A binder for this site on the YpoC-like domain-containing protein from Paenisporosarcina had to meet two kinds of chemistry at once. The target's helices presented aromatic and aliphatic side chains, which favor burial, close to charged and polar groups, which need water or a hydrogen-bonding partner.

The target sequence was: MIRFDAKHAHKEHLSGILSQWSTLKEMIQDAFKLKNKGVHEQMLLGIKLYEDLLVQVSESTSFKPDEIQDYEIIPLNGKERYIFIITNSNRYVASSQLNELFDETIKKIARLRIKSN

The starting design, a helical minibinder of 65 residues, was: MRRMSRREKEELARRVLRNRRKRRKVKRVFGYPVDDYSYLDFIFDELMELDSESLLALIRIAAAA

A model of the two together, with the target as the first chain:
């Protein structure tokens, strides 16, 4: 189990990742609608941001993909969802799934942060 | 088991889009274009672009949500 680390999960520690994701998710969705050739690279950046979020709020110094299920903060069915996203990273539906996974993870972070107080 | 044929995949995708409960779950998972008619065509095209294993995985993910 890679435990949630509330000390590194406060808003001031997350603001950079969340701000970058807020901008990037809109750019990705627009790029898919416009069939922009650069969208796959943007998806890889979005996936990296999600991985950075997991590391930021966990007792871990680096992202451990083989242990994705072991992150306490991962949402329900998170391993299958993460694998779908990285396997289909050039597809619009993976961007939708990444957005949902990000959203659910952020909500779980907020819940666990409150409980640790 | 085996890969779905193109015809089998088309039938599955159309059945999902006609079923209001399943279509709503798939729409929730895929996001939603604003345009009514281009939404259905867009989603159908996206489902057809997935390989069979990925389409089945996405349906399982949507059902769990």
């Amino acid at each position: 189990m890679i435990r949630f680390d509330a000390k590194h999960a406060h808003k001031e520690h997350l603001s950079g990742i969340l701000s970058q994701w807020s901008t990037l998710k809109e750019m990705i969705q627009d790029a898919f609608k416009l069939k922009n050739k650069g969208v796959h690279e943007q998806m890889l950046l979005g996936i990296k941001l999600y991985e950075d979020l997991l590391v930021q709020v966990s007792e871990s110094t680096s992202f451990k993909p083989d242990e994705i299920q072991d992150y306490e903060i991962i949402p329900l069915n998170g391993k299958e969802r993460y694998i779908f996203i990285i396997t289909n990273s050039n597809r619009y539906v993976a961007s939708s799934q990444l957005n949902e996974l990000f959203d659910e993870t952020i909500k779980k972070i907020a819940r666990l942060r409150i409980k640790s107080n | 088991m085996r890969r779905m044929s193109r015809r089998e995949k088309e039938e599955l995708a159309r059945r999902v889009l006609r079923n209001r409960r399943k279509r709503r779950k798939v729409k929730r998972v895929f996001g939603y274009p604003v345009d009514d008619y281009s939404y259905l065509d867009f989603i159908f095209d996206e489902l057809m672009e997935l390989d069979s294993e990925s389409l089945l995985a996405l349906i399982r993910i949507a059902a769990a949500a």

All structures and changes in binding described here were predicted by computation, and none was measured experimentally. Each design was made from the running best, initially the starting sequence, and compared with it.

The first design carried Leu58Asn, in the binder's fourth helix, and computed binding went down. Leucine had rested against the ring of target Phe84, whereas with asparagine the binder could not be placed reliably. A polar amide was probably a poor substitute for hydrocarbon beside that ring, and leucine stayed.

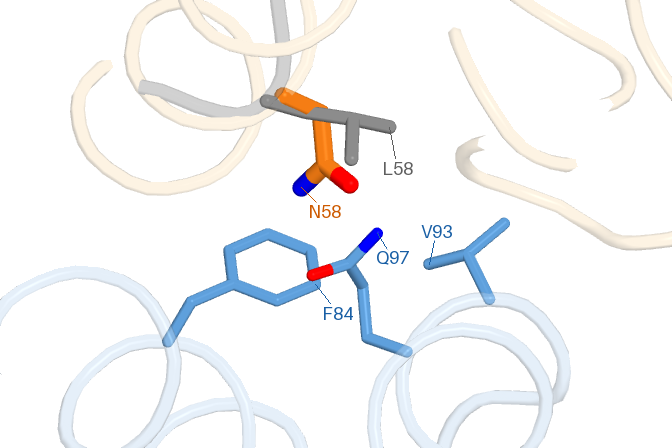
Leu58Asn is overlaid on the earlier pose, with the old side chain gray, the new one orange, and target Phe84, Val93 and Gln97 blue. Dashes in these pictures mark polar contacts in a single prediction; only those that persist from model to model count as bonds in the text.

Ala13Ile and Tyr32Phe were introduced together, and computed binding went up. Position 13, in the first helix, had no lasting contact with the target before or after. In a binder loop, Tyr32 had only grazed target Tyr92, while Phe32 packed against it. Losing the hydroxyl may have let the rings meet more closely, although neither replacement was tested alone. Both were carried forward in the new running best.

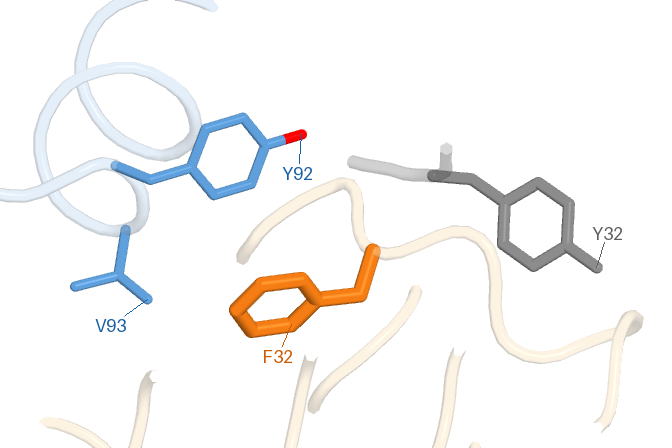
Tyr32Phe is shown with target Tyr92 and Val93.

Pairing Phe30His with Ile61Leu sent computed binding sharply down. Phe30, in the second helix, had made a backbone hydrogen bond to target Ser96, and Ile61, in the fourth, had lain against target Glu80, Arg81 and Phe84. The new design had no dependable bound arrangement. The more polar ring, the shifted branch point, or both could have been responsible, and the pair was discarded.

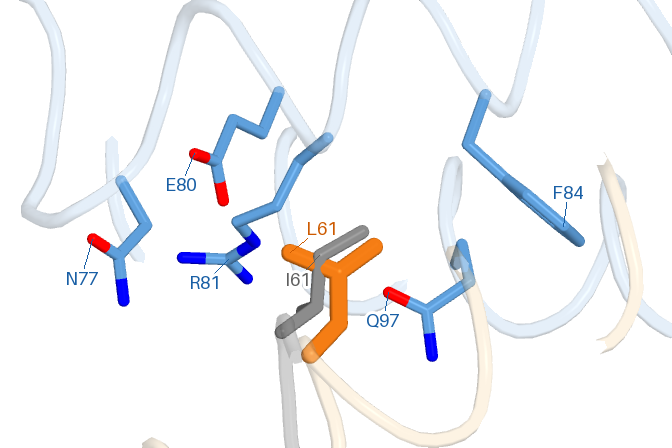
Ile61Leu appears among target Glu80, Arg81 and Phe84.

With Phe30Tyr alone, computed binding fell. Tyrosine kept the backbone hydrogen bond to target Ser96 and also lay against target Tyr92 and Val93, so the contacts did not explain the decline. One possibility was that its hydroxyl lost water without finding a partner. Phenylalanine was retained.

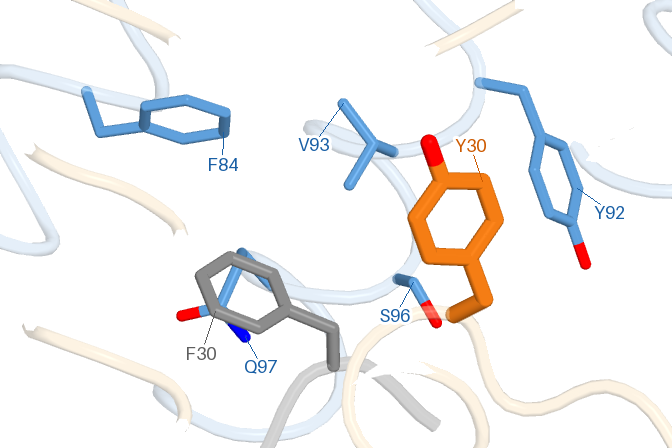
Phe30Tyr is drawn beside target Tyr92, Val93 and Ser96.

The replacement Ser54Arg, in the fourth helix, lowered computed binding greatly. Serine had formed a hydrogen bond with target Asn88, and with arginine the binder's placement became uncertain. A long, charged side chain was presumably hard to accommodate where a short hydroxyl had reached its partner. The running best was unchanged.

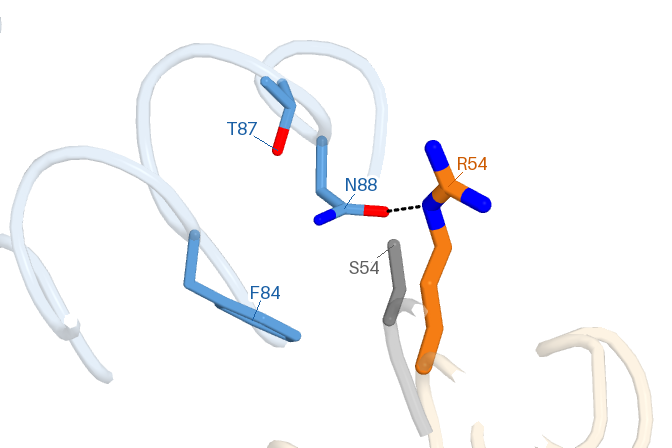
Ser54Arg is shown near target Phe84, Thr87 and Asn88.

One helical turn along, Ala57His brought computed binding down. Alanine had only brushed target Glu80 and Phe84. Histidine packed against both, reached target Ile83, and formed hydrogen bonds with the side chain and backbone of Glu80. These added contacts did not account for the result, though the cost of stripping water from polar groups may have outweighed them. Histidine was not kept.

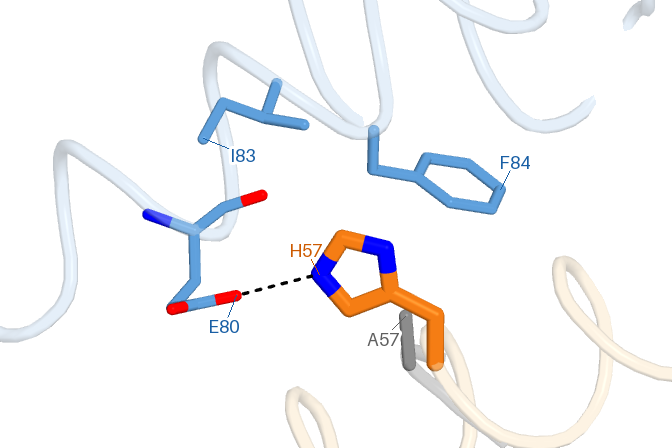
Ala57His appears with target Glu80, Ile83 and Phe84.

In the design carrying Ile61Arg, computed binding dropped steeply. Isoleucine's packing against target Glu80, Arg81 and Phe84 gave way to a complex that could not be modelled with confidence. Although Glu80 offered an opposite charge, Arg81 carried a like one, and the position probably suited a compact group lying against the ring and the hydrocarbon stems of both. Isoleucine remained.

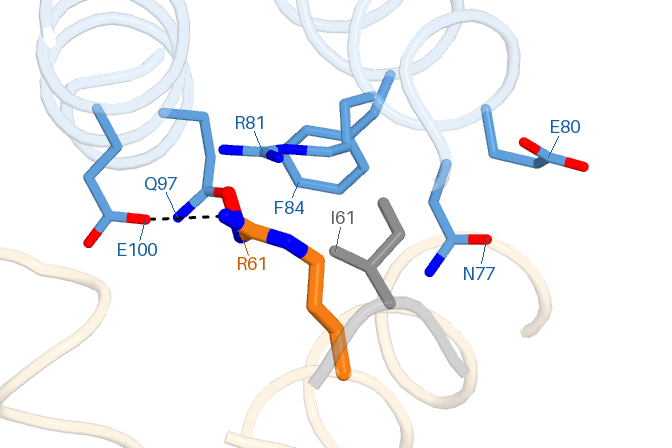
Ile61Arg is drawn with target residues including Glu80, Arg81, Phe84 and Glu100.

Ser54Leu and Arg60Asn, both in the fourth helix, together took computed binding far down. Ser54 had hydrogen-bonded to target Asn88, and Arg60 had formed a salt bridge with target Glu80. Leucine lacked the hydroxyl and asparagine the charge, and no reliable complex emerged. The loss could not be divided between the replacements, and neither was adopted.

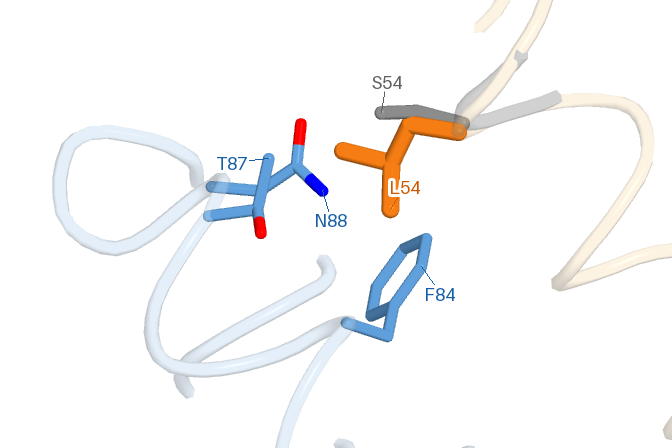
Ser54Leu is overlaid on the earlier pose beside target Phe84, Thr87 and Asn88.

When Phe30Leu was tried, computed binding declined. Leucine preserved the backbone hydrogen bond to target Ser96 and touched target Val93, so no lost contact explained the change. Taken with the tyrosine result, this suggested a preference for a flat, wholly nonpolar ring, which the running best kept.

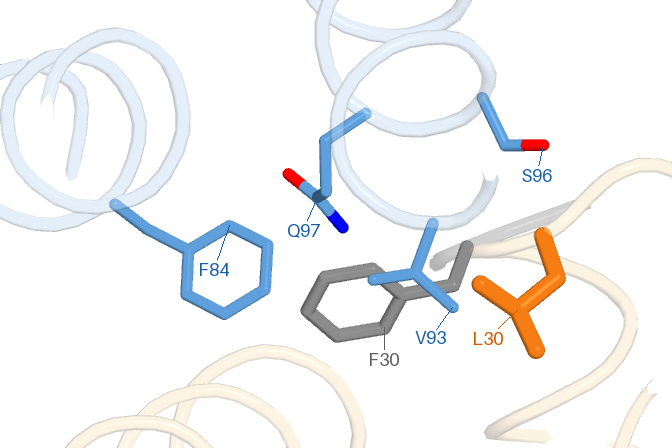
Phe30Leu is shown with target Phe84, Val93, Ser96 and Gln97.

Glu46Asp, in the third helix, left computed binding about level. Glutamate had leaned on target Tyr92; the shorter aspartate touched target Arg91 and Tyr92 and hydrogen-bonded to the backbone of Tyr92 and Val93. Elsewhere, binder Gly31 gained a backbone hydrogen bond to Tyr92, and binder Leu47 and Leu58 met target Val93 and Gln97, respectively, while binder Phe30 lost its bond to target Ser96. The rearrangement apparently brought no net benefit, and glutamate stayed.

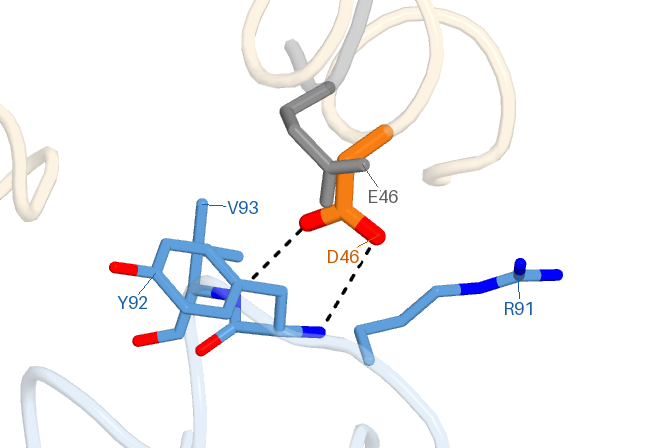
Glu46Asp appears beside target Arg91, Tyr92 and Val93.

After the replacement Leu50Val, in the loop between the third and fourth helices, computed binding went down by a wide margin. Leucine had spanned target Phe84 and Val93, but the valine design found no well-defined seat and was set aside. Since both side chains were nonpolar, valine's shorter reach or its branching next to the backbone was the likely difficulty.

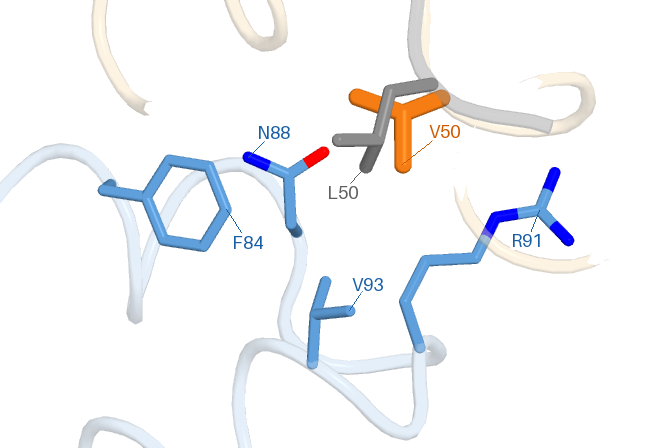
Leu50Val is overlaid on the earlier pose with target Phe84, Asn88, Arg91 and Val93.

Ala57Leu raised computed binding. Where alanine had scarcely reached target Glu80 and Phe84, leucine settled against both. Binder Phe32 also gained contact with target Ser96, although the salt bridge from binder Arg60 to Glu80 was lost. The contrast with histidine suggested that added bulk helped here when it was nonpolar. This design became the running best.

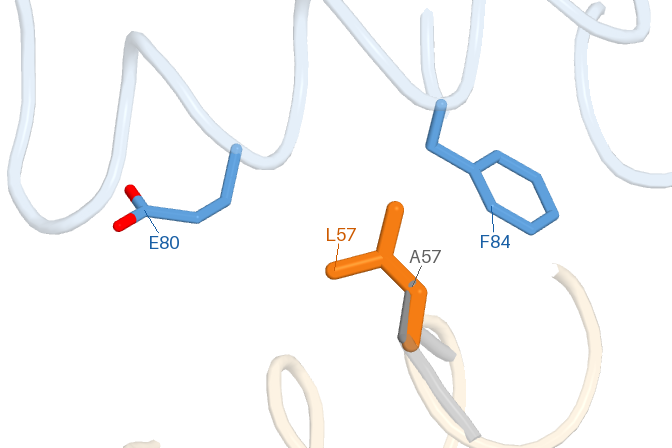
Ala57Leu is drawn with target Glu80 and Phe84.

Combining Ser54Ala with Leu58Glu drove computed binding far down. Alanine removed the hydroxyl that had bonded to target Asn88, glutamate put a charge where leucine had covered target Phe84, and the binder's position became doubtful. The result agreed with the earlier cost of polarity at position 58, but the share due to alanine was unknown. Both replacements were dropped.

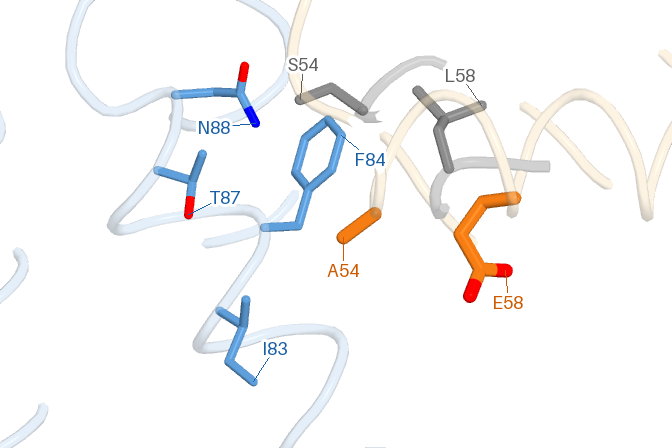
Ser54Ala and Leu58Glu are overlaid on the earlier pose near target Ile83, Phe84, Thr87 and Asn88.

With Leu57Lys, computed binding fell heavily. Lysine still touched target Phe84, but lost leucine's packing against target Glu80 and formed no salt bridge with it; binder Arg60 regained that role. Binder Phe30 shifted from target Phe84 and Gln97 to Val93, binder Phe32 left Val93, and binder Gly31 gained a backbone hydrogen bond to target Ser96. Position 57 again seemed to prefer hydrocarbon despite the neighboring acid, and leucine was kept.

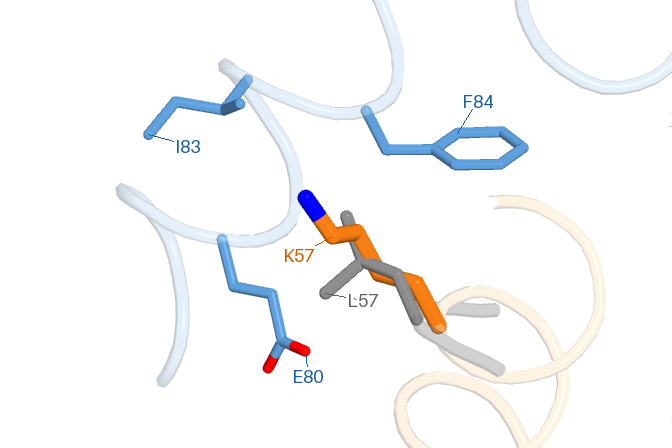
Leu57Lys is shown beside target Glu80, Ile83 and Phe84.

The design with Tyr37Leu, in the third helix, showed essentially unchanged computed binding. Neither side chain engaged the target consistently, which fitted a position outside the interface. The running best retained tyrosine.

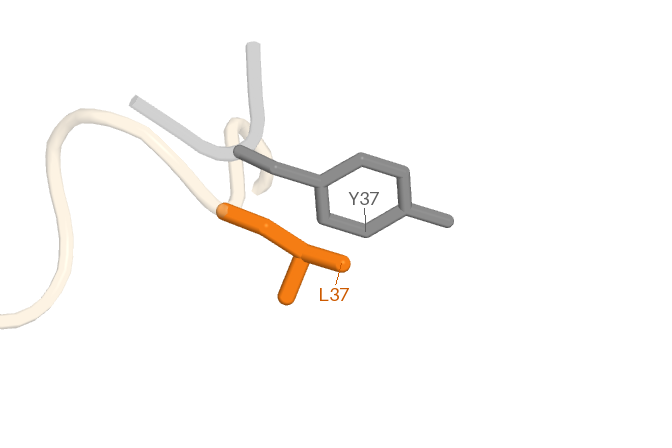
Tyr37Leu is shown with no target residue near enough to draw.

Lys27Phe, in the second helix, sent computed binding sharply up. Neither lysine nor phenylalanine held a steady contact with the target, but nearby binder residues changed partners. Val29 gained a backbone hydrogen bond to target Ser96 and packing against target Gln97. Phe30 moved from target Phe84 and Gln97 onto Val93, which Phe32 released. The effect was probably indirect, perhaps through the way the end of this helix sat within the binder. The replacement was carried into the running best.

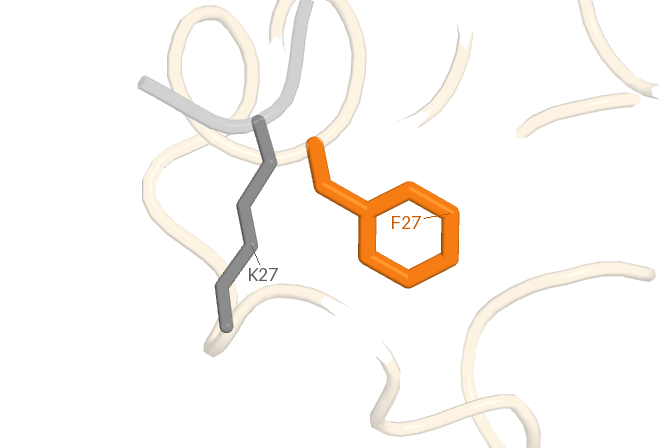
Lys27Phe is shown with the old binder overlaid on the new pose and no target residue near enough to draw.

On introducing Leu50Lys, computed binding went steeply down. Leucine had been lying against target Phe84, and lysine left no trustworthy model of the complex. Lysine had the length that valine lacked but ended in a charge, suggesting that this loop position needed both reach and nonpolar character. Leucine stayed.

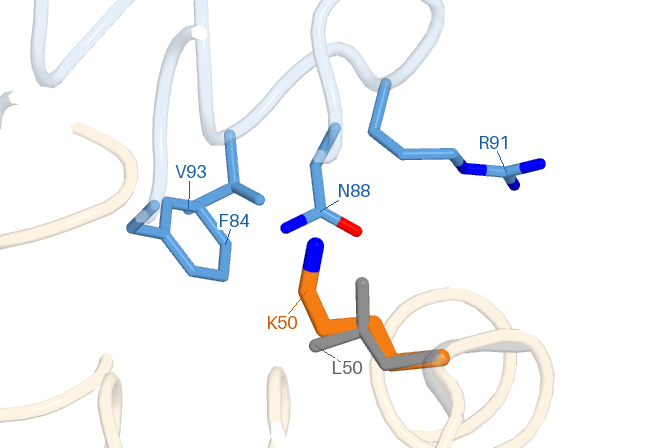
Leu50Lys is overlaid on the earlier pose among target Phe84, Asn88, Arg91 and Val93.

Ser54Arg was tried again on the updated running best, and computed binding dropped a long way. Serine had both touched target Phe84 and hydrogen-bonded to target Asn88. This time arginine could be placed, lying along target Thr87 and Asn88, but it made neither of serine's interactions. That supported the inference that a small hydrogen-bonding residue fitted better, and serine was retained.

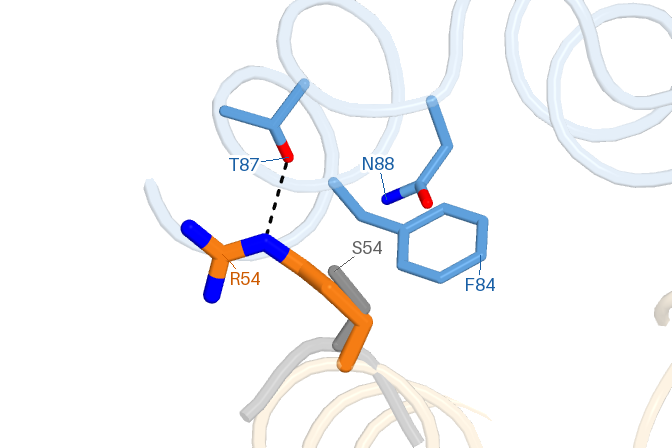
Ser54Arg appears with target Phe84, Thr87 and Asn88.

Phe30Trp reduced computed binding greatly. Like phenylalanine, tryptophan rested on target Tyr92 and Val93, but the backbone hydrogen bonds from binder positions 30 and 31 to target Ser96 disappeared. Binder Glu46 also lost its salt bridge to target Arg91, while binder Glu49 gained a backbone hydrogen bond to that residue. The larger ring may have pushed the backbone away from Ser96, and it was not adopted.

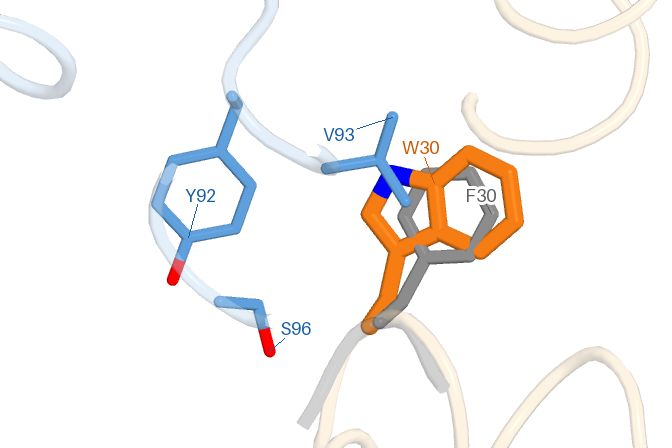
Phe30Trp is drawn with target Tyr92, Val93 and Ser96.

The best design overall combined Ala13Ile, Lys27Phe, Tyr32Phe and Ala57Leu. Its computed binding was far above that of the start, and its interface was predicted with confidence.

Its sequence was: MRRMSRREKEELIRRVLRNRRKRRKVFRVFGFPVDDYSYLDFIFDELMELDSESLLLLIRIAAAA

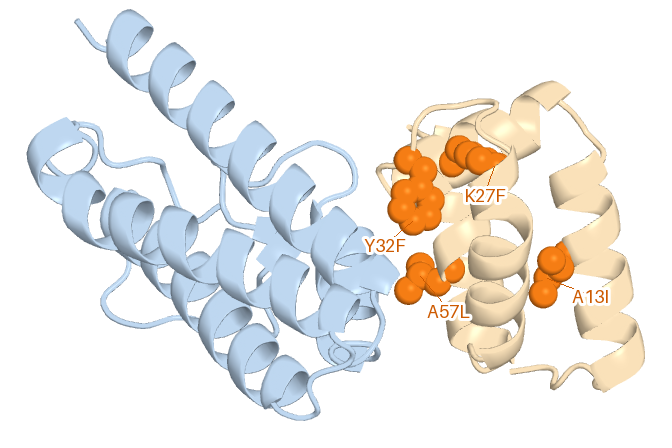
The final complex is shown with the target pale blue, the binder pale orange, and side chains that differ from the start as orange spheres.

The predictions favored a binder that surrounded target Phe84 with branched hydrocarbon from Leu50, Leu57, Leu58 and Ile61, with the small Ser54 hydrogen-bonding to target Asn88 alongside. Around target Tyr92 they favored aromatic packing, supplied by binder Phe30, Phe32 and Phe42, with backbone hydrogen bonds linking binder residues 29 to 31 to target Ser96. Phenylalanine at binder position 27 was strongly favored despite lacking a steady contact. Salt bridges from binder Glu46 to target Arg91 and from binder Arg60 to target Glu80 were also present, though their separate value was not established.

The predictions argued against polar or charged replacements in the hydrocarbon cluster, even beside a target charge of opposite sign. They also disfavored the shorter valine at binder position 50, arginine at 54, and tyrosine, leucine or tryptophan at 30. At this site, computed binding appeared to depend more on matching size and polarity at each position than on adding contacts.